# Side-chain replacements in a minibinder against a Leuconostoc bacteriocin immunity protein

The target is a bacteriocin immunity protein from Leuconostoc.

Target sequence: MEKEQLLAALMAFKDGEINEQQIVDHACISIKENVNANKVQKEVVRDLRGLLIKQTLSENGLLLWRQLENPDISIPGRFFLGL

Starting binder sequence: NNDDDEDNLLELLTGIAAFRLIPRILQRKLRRLKRMLAASSSRRERRRLRRMIRGIRAEIIANIINFIGFLIRFIRKVSQ

Computed backbone of the complex, before any changes:
């Protein structure tokens, strides 16, 4: 995912849990400090996946996770129609 | 090989977790829509709510079908 596209998706995130917002805010800061966008994206996906496995991920957190996994990734494509 | 096993386990756990979470979200939305329908006296609003309810029900069914597809593809992959 391109840097600008990733930042736009992260900045659009709202109405999630406090820990989800902290993950997103940290990622936005990292992008603005020129951390590699692919690295930042992978870290957000990893962190949201952890919440998903714990079953504590909000609806908007799940939508963000699916968006960042993209169509060529094994999980989001399988559950796209579910949300 | 051990890295492949860890990746496969993570993929499976992730798929199961999504299959468990999505219906909970959809059922909550469905209950909310049904409450709104019961409280609504507007013919136009009632039609809109019924359409949304049908859509949520279709998504619940689609989630089951998608999970079965996921399991079949996963089993084929790990059996190679």
């Amino acid at each position: 995912m391109e840097k600008e596209q990733l930042l736009a998706a992260l900045m659009a995130f709202k109405d999630g849990e406090i820990n989800e917002q902290q993950i997103v805010d940290h990622a936005c800061i990292s992008i603005k400090e020129n951390v590699n966008a692919n690295k930042v994206q992978k870290e957000v996906v990893r962190d949201l996946r952890g919440l998903l496995i714990k079953q504590t991920l909000s609806e908007n957190g799940l939508l963000l996770w699916r968006q960042l996994e993209n169509p060529d990734i094994s999980i989001p494509g399988r559950f796209f129609l579910g949300l | 090989n051990n890295d492949d096993d860890e990746d496969n386990l993570l993929e499976l756990l992730t798929g199961i977790a999504a299959f468990r979470l999505i219906p909970r979200i959809l059922q909550r939305k469905l209950r909310r829509l049904k409450r709104m329908l019961a409280a609504s006296s507007s013919r136009r609003e009632r039609r809109r709510l019924r359409r949304m309810i049908r859509g949520i029900r279709a998504e619940i069914i689609a989630n089951i079908i998608n999970f079965i597809g996921f399991l079949i593809r996963f089993i084929r992959k790990v059996s190679q």

All structures and binding effects described here are model predictions, and experiments might show something different.

(1) The first variant, p.Phe67Met/p.Phe70Leu, alters binder helix 2 and comes out far behind the starting design, the initial reference, in the prediction. Binder Phe70 originally rests against target Ile75, whereas Phe67 has no lasting contact with the target. The model cannot place the variant with confidence. Loss of an aromatic surface against Ile75 is a plausible cause, but the replacement at position 67 could also matter, perhaps through the binder's own packing.

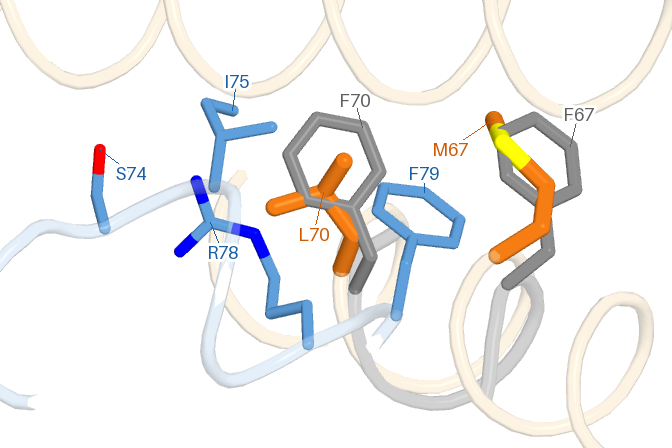
Close-up of p.Phe67Met/p.Phe70Leu laid onto the earlier pose near target Ser74, Ile75, Arg78 and Phe79, with old side chains gray, new ones orange and target residues blue. These views use one predicted model apiece and draw its polar contacts as dashes; some don't hold up in repeat predictions, and the text doesn't count them.

(2) With p.Leu10Ala/p.Phe70Gln, one replacement in each helix, predicted affinity decreases sharply. In the reference, binder Leu10 lies against target Arg49 and binder Phe70 against target Ile75; the variant has no reliable pose. Alanine shortens one hydrophobic side chain and glutamine puts a polar group in place of the other, so both contacts may suffer.

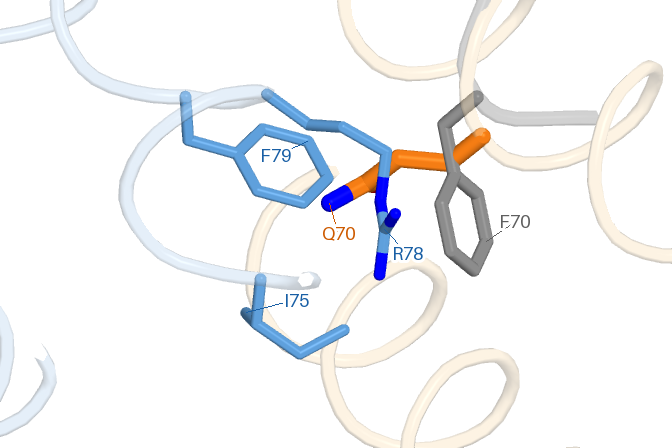
The p.Phe70Gln replacement on the earlier pose, with target Ile75, Arg78 and Phe79.

(3) The helix 1 variant p.Leu10Lys/p.Glu11Asp is much less likely to bind, by the model. Binder Lys10 does not keep the leucine's contact with target Arg49. That arginine instead forms a salt bridge with binder Asp11, whose predecessor only grazes target Ile75, and the binder adopts a different pose. The new ion pair apparently does not compensate for the arrangement that is lost.

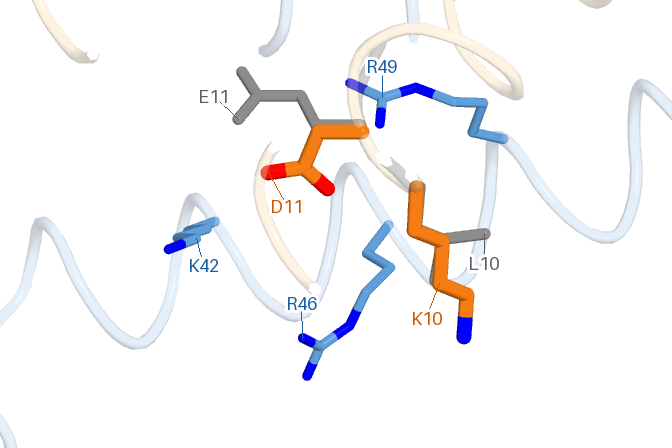
The p.Leu10Lys/p.Glu11Asp pair near target Lys42, Arg46 and Arg49, with the old binder laid onto the new pose.

(4) The single replacement p.Leu10Arg is disfavored by the calculation. Binder Arg10 still lies along target Arg49, but it brings a second positive charge close, and the pose shifts. Leucine can cover the aliphatic part of an arginine without electrostatic cost, so repulsion is a reasonable explanation, and one compatible with the preceding lysine variant.

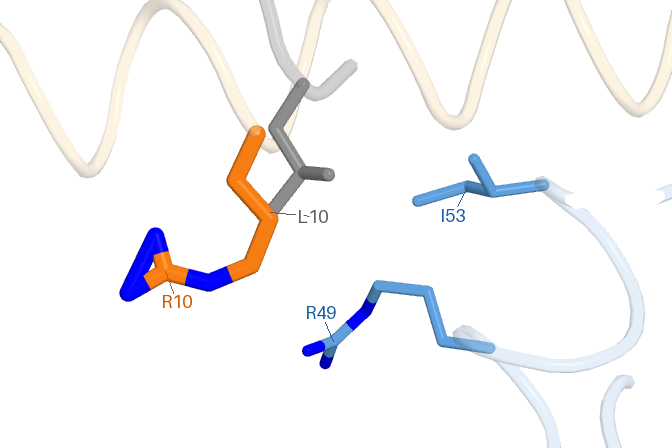
The p.Leu10Arg replacement beside target Arg49 and Ile53.

(5) Predicted affinity decreases greatly with p.Leu21Thr, in the middle of helix 1. Binder Leu21 nestles against target Leu52 and Leu57 while its backbone hydrogen-bonds to target Gln55. With threonine, no dependable pose emerges. This shorter, polar, β-branched residue probably cannot reproduce the fit against the two leucines, which suggests that position 21 is a hydrophobic anchor.

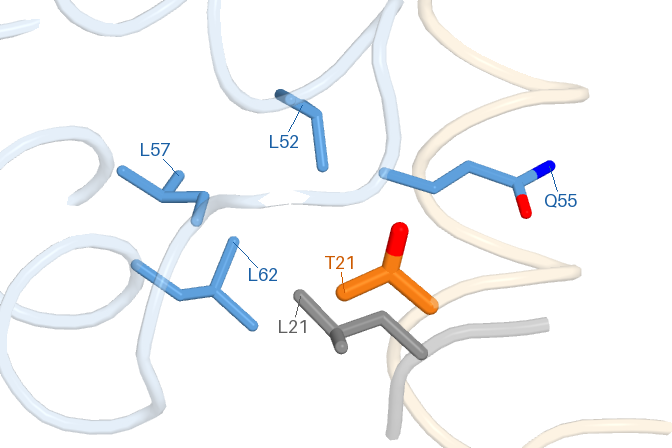
The p.Leu21Thr replacement among target Leu52, Gln55, Leu57 and Leu62.

(6) Further along helix 1, p.Leu26Phe/p.Lys29Arg comes out behind in the prediction. Binder Phe26 reaches target Phe79, where the leucine has no persistent partner. However, the salt bridge from binder Lys29 to target Glu59 disappears, and Arg29 only brushes that glutamate and target Leu81 and Leu83. The lost ion pair may outweigh the aromatic contact, although the two replacements are not separated. Keeping a charge does not ensure keeping its interaction.

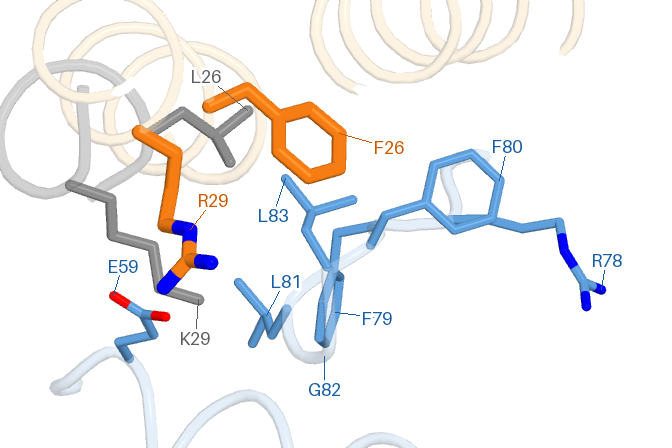
The p.Leu26Phe/p.Lys29Arg pair with target Glu59 and the stretch from Arg78 to Leu83.

(7) The calculation strongly disfavors p.Leu21Phe/p.Glu59Lys. Binder Glu59, on helix 2, has no stable target contact in the reference, while binder Leu21 sits against target Leu52 and Leu57. The variant cannot be positioned reliably. A rigid ring may be the wrong shape for the leucine's site despite being hydrophobic, but the accompanying charge reversal could contribute as well.

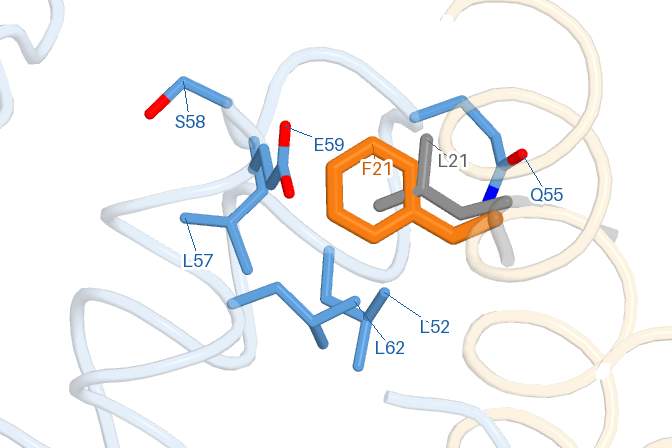
The p.Leu21Phe replacement on the earlier pose, near target Leu52, Gln55, Leu57 and Leu62.

(8) Combining two helix 1 replacements, p.Leu10Ile/p.Leu21His falls far behind in the prediction. Binder Ile10 retains contact with target Arg49. Binder His21 meets target Leu52, Gln55 and Leu57 and hydrogen-bonds to the Leu57 backbone. The pose nevertheless shifts, and binder Arg24 loses its hydrogen bond to target Gln55. That loss, or the cost of placing a polar ring among leucines, may explain the result, though an effect of isoleucine cannot be excluded.

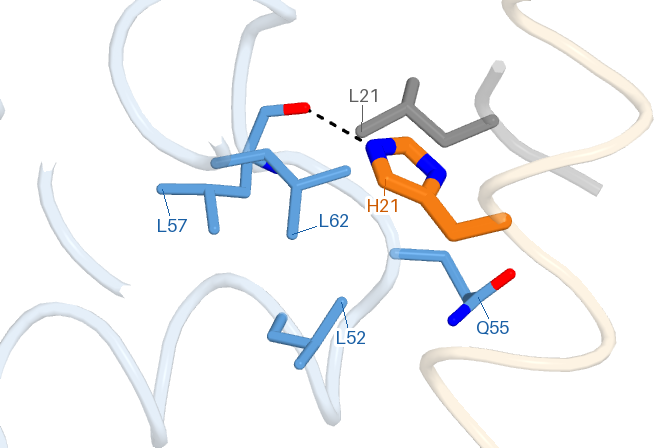
The p.Leu21His replacement with target Leu52, Gln55, Leu57 and Leu62.

(9) With p.Leu13Lys/p.Gly15Ala, also in helix 1, predicted affinity increases, and this variant becomes the reference. Binder Lys13 settles against target Ile53, which Leu13 only skims. Binder Ala15 has no regular target contact, whereas the glycine lightly touches target Ile75. The pose shifts, and the backbone hydrogen bond from binder Leu21 to target Gln55 is lost. The lysine's long aliphatic stem may improve packing, and alanine generally stabilizes a helix relative to glycine, but neither can be credited alone.

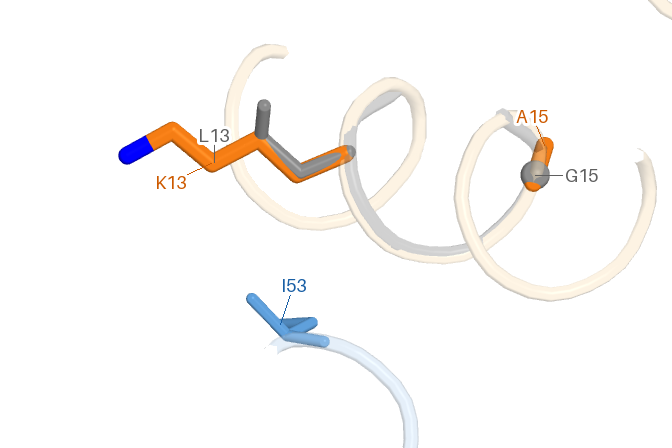
The p.Leu13Lys/p.Gly15Ala pair and target Ile53, with the old binder laid onto the new pose.

(10) The helix 2 replacement p.Arg51Trp leaves predicted affinity essentially unchanged and is not retained. Neither arginine nor tryptophan engages the target consistently from this position, which probably explains why so large a chemical change is tolerated.

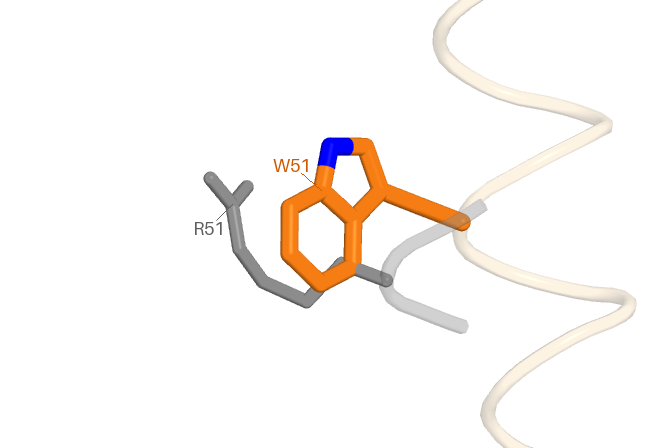
The p.Arg51Trp replacement, with no target residue near enough to be drawn.

(11) By the model, p.Thr14Glu/p.Lys29Val is far less likely to bind. In the reference, binder Thr14 fits against target Arg49 and Trp65, while binder Lys29 pairs with target Glu59 and contacts target Leu81. The variant yields no trustworthy pose. Valine cannot form the salt bridge, and glutamate, although it might attract Arg49, may be too long or too highly charged for the space beside Trp65. Either helix 1 change could be responsible.

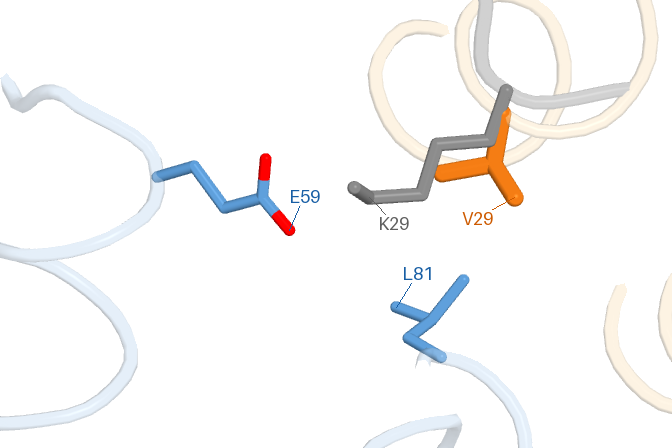
The p.Lys29Val replacement on the earlier pose, beside target Glu59 and Leu81.

(12) A large decrease in predicted affinity follows p.Ala17Met in helix 1. Binder Ala17 lies against target Leu52 and Ile53, with a backbone hydrogen bond to Gln55; methionine keeps only the Leu52 contact. As the pose shifts, binder Leu10, Arg20 and Leu21 part from target Arg49, Gln55 and Leu52, respectively. New contacts from binder Leu10, Ala18 and Ile22 to target Ile53, Trp65 and Arg66 do not appear to compensate. The likely lesson is that a small residue here lets the helix approach closely.

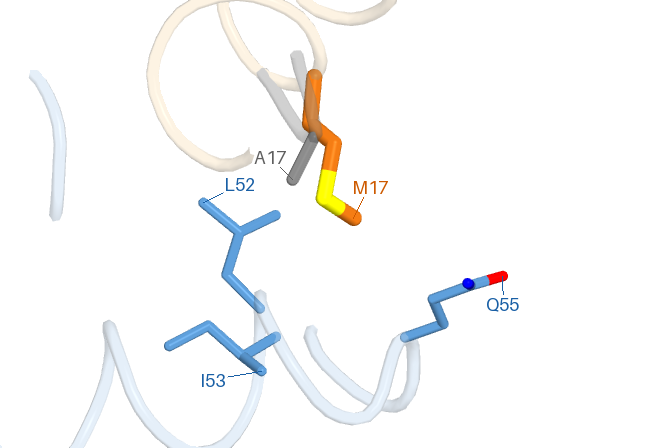
The p.Ala17Met replacement facing target Leu52, Ile53 and Gln55.

(13) The variant p.Arg51Ile/p.Met52Val comes out about level with the reference in the prediction and is not carried forward. Binder position 51 again has no steady partner. Binder Met52 grazes target Phe80, and valine makes similarly faint contact with Phe80 and Leu83. These helix 2 positions seem peripheral to the interface.

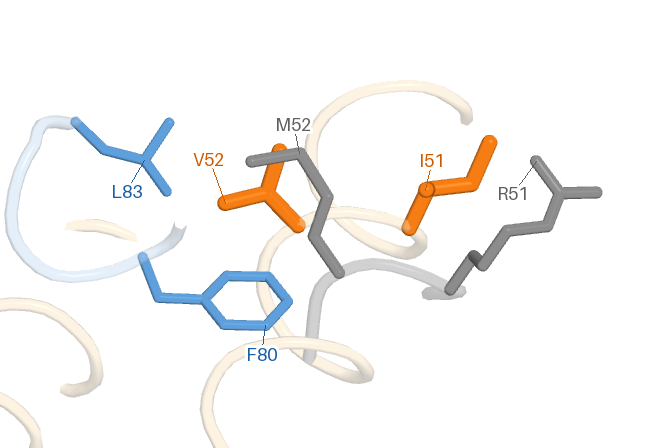
The p.Arg51Ile/p.Met52Val pair with target Phe80 and Leu83.

(14) For p.Leu21His/p.Gly55Met, which alters both helices, predicted affinity decreases. In a shifted pose, binder His21 contacts target Leu52, Gln55 and Leu57, hydrogen-bonds to the Leu57 backbone, and bonds through its own backbone to Gln55. Binder Met55 lacks the glycine's marginal contact with target Phe80. Both histidine variants thus gain polar interactions yet fare worse, consistent with a preference for leucine, although each carries a second replacement.

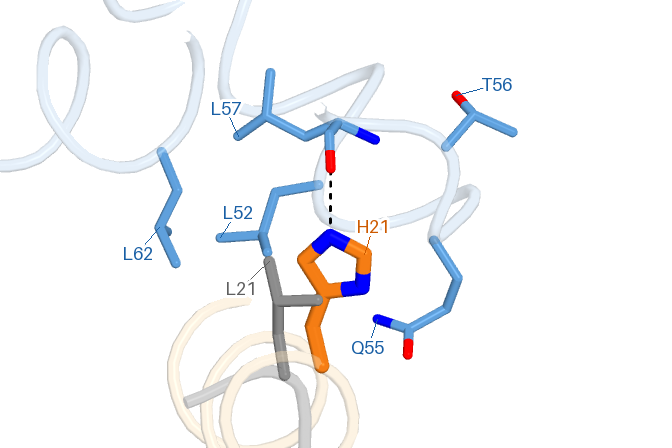
The p.Leu21His replacement amid target Leu52, Gln55, Thr56, Leu57 and Leu62.

(15) The calculation favors the helix 2 variant p.Glu59Asp/p.Ala62Glu, which becomes the reference. Binder Glu59 contacts target Gly77, whereas the shorter Asp59 lies against target Pro76 and Arg78 and hydrogen-bonds to the backbone of Arg78 and Phe79. Binder Glu62 also reaches Pro76, where alanine has no stable contact. Elsewhere, binder Ala15 and Ile22 gain contacts with target Ile73 and Pro76, although binder Glu11 approaches the like-charged target Asp72. Loops often expose backbone amides that a well-placed carboxylate can engage, and this may underlie the pair's advantage.

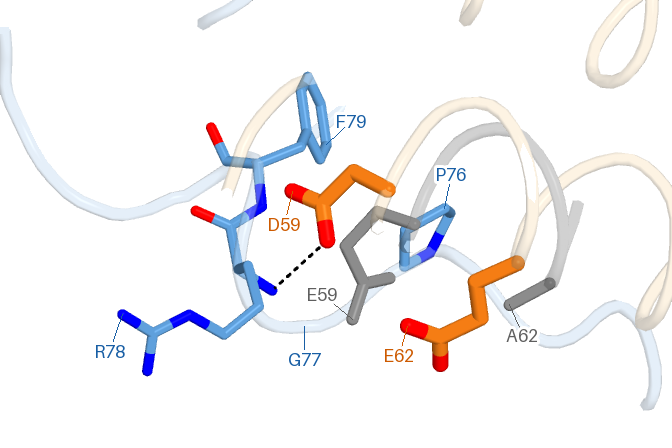
The p.Glu59Asp/p.Ala62Glu pair alongside target Pro76, Gly77, Arg78 and Phe79.

(16) Toward the end of helix 2, p.Asn66Gln/p.Arg73Tyr makes the design less likely to bind, by the model. Binder Asn66 rests on target Ser74 and hydrogen-bonds to its backbone, while binder Arg73 forms a salt bridge with target Asp72 and bonds to that residue's backbone. In the shifted pose, Gln66 merely skims target Phe80 and Leu81, and Tyr73 has no lasting partner. Binder Ala15 and Ile22 also lose target Ile73 and Ile75. Losing this hold on the loop probably outweighs any relief from separating binder Glu11 and target Asp72.

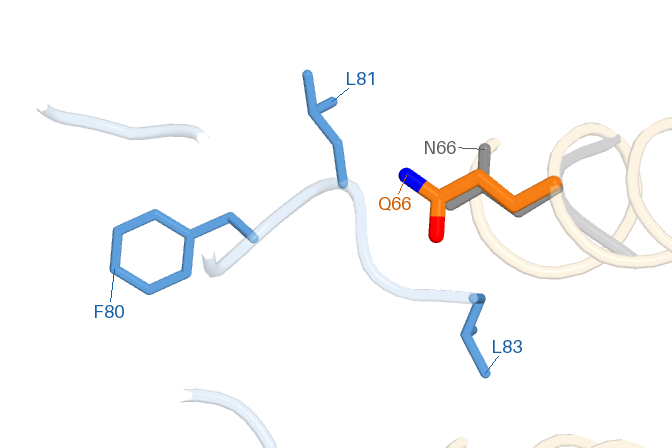
The p.Asn66Gln replacement near target Phe80, Leu81 and Leu83, with the old binder laid onto the new pose.

(17) Within helix 1, p.Pro23Arg comes out ahead in the prediction and is adopted as the reference. Neither residue contacts the target steadily, so direct interactions do not explain the gain. Proline lacks the amide hydrogen needed for regular helical bonding, and its removal may let neighboring residues seat better. Consistent with this, binder Ala18, Phe19 and Leu21 gain contacts with target Trp65, Ile73 and Leu62, respectively. Binder Glu11 no longer sits near target Asp72, while binder Ala15 and Ile22 give up target Ile73 and Pro76.

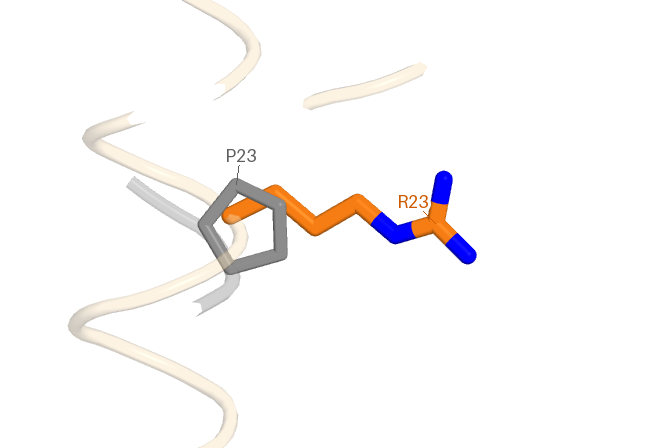
The p.Pro23Arg replacement, with no target residue within drawing distance.

(18) Predicted affinity stays about the same with p.Lys13Ile/p.Arg20Gln in helix 1, and the reference is kept. Binder Ile13 lies against target Ile53 as the lysine does, suggesting that aliphatic surface matters more than charge there. Binder Gln20 touches target Gln55 more lightly than arginine does, with no evident net cost to the pair.

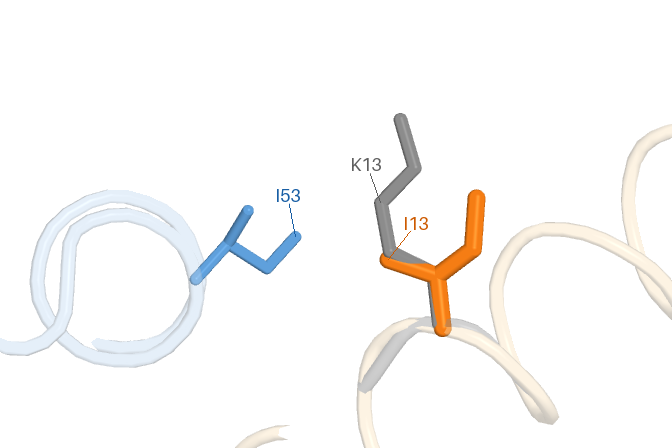
The p.Lys13Ile replacement next to target Ile53.

The best design overall is variant 17, which carries p.Leu13Lys/p.Gly15Ala/p.Pro23Arg/p.Glu59Asp/p.Ala62Glu. It comes out far ahead of the starting design in the prediction, and its interface is modelled with confidence.

Final binder sequence: NNDDDEDNLLELKTAIAAFRLIRRILQRKLRRLKRMLAASSSRRERRRLRRMIRGIRADIIENIINFIGFLIRFIRKVSQ

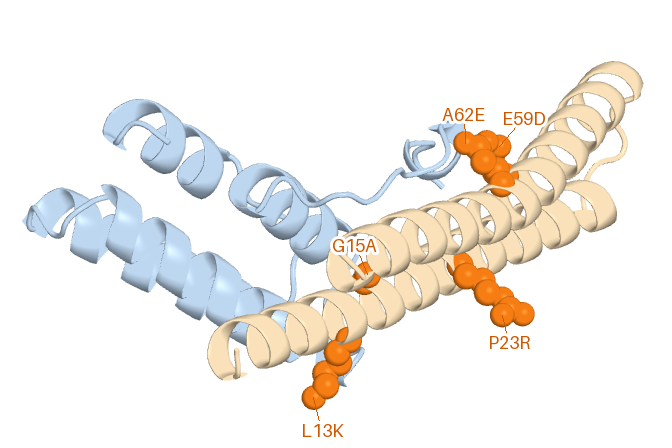
The whole final complex, with the target pale blue, the binder pale orange and the side chains that differ from the start as orange spheres.

Against this target, the predictions favor a closely fitting, largely hydrophobic face on helix 1. Binder Leu21 lies among target Leu52, Leu57 and Leu62, the small binder Ala17 allows a close approach to Leu52, and binder Leu10 and Thr14 cover target Arg49. Binder Ile22, Ile25 and Leu26 gather around target Phe79. Polar interactions border this face, with binder Arg24 bonding to target Gln55 and binder Arg28 and Lys29 pairing with target Glu59. Helix-forming residues appear preferable to proline at binder position 23 and possibly to glycine at 15.

On helix 2, the predictions favor polar side chains matched to the target loop: binder Asp59 at target Arg78, Glu62 at target Pro76, Asn66 at the backbone of target Ser74, and Arg73 at target Asp72. Binder positions 51 and 52 tolerate the replacements tried. The clearest things to avoid in the binder, by the model, are arginine at 10, a bulky residue such as methionine at 17, and threonine at 21. Paired replacements further caution against rings at 21 and against giving up Thr14, Lys29, Asn66, Phe70 or Arg73, although their individual contributions remain unresolved.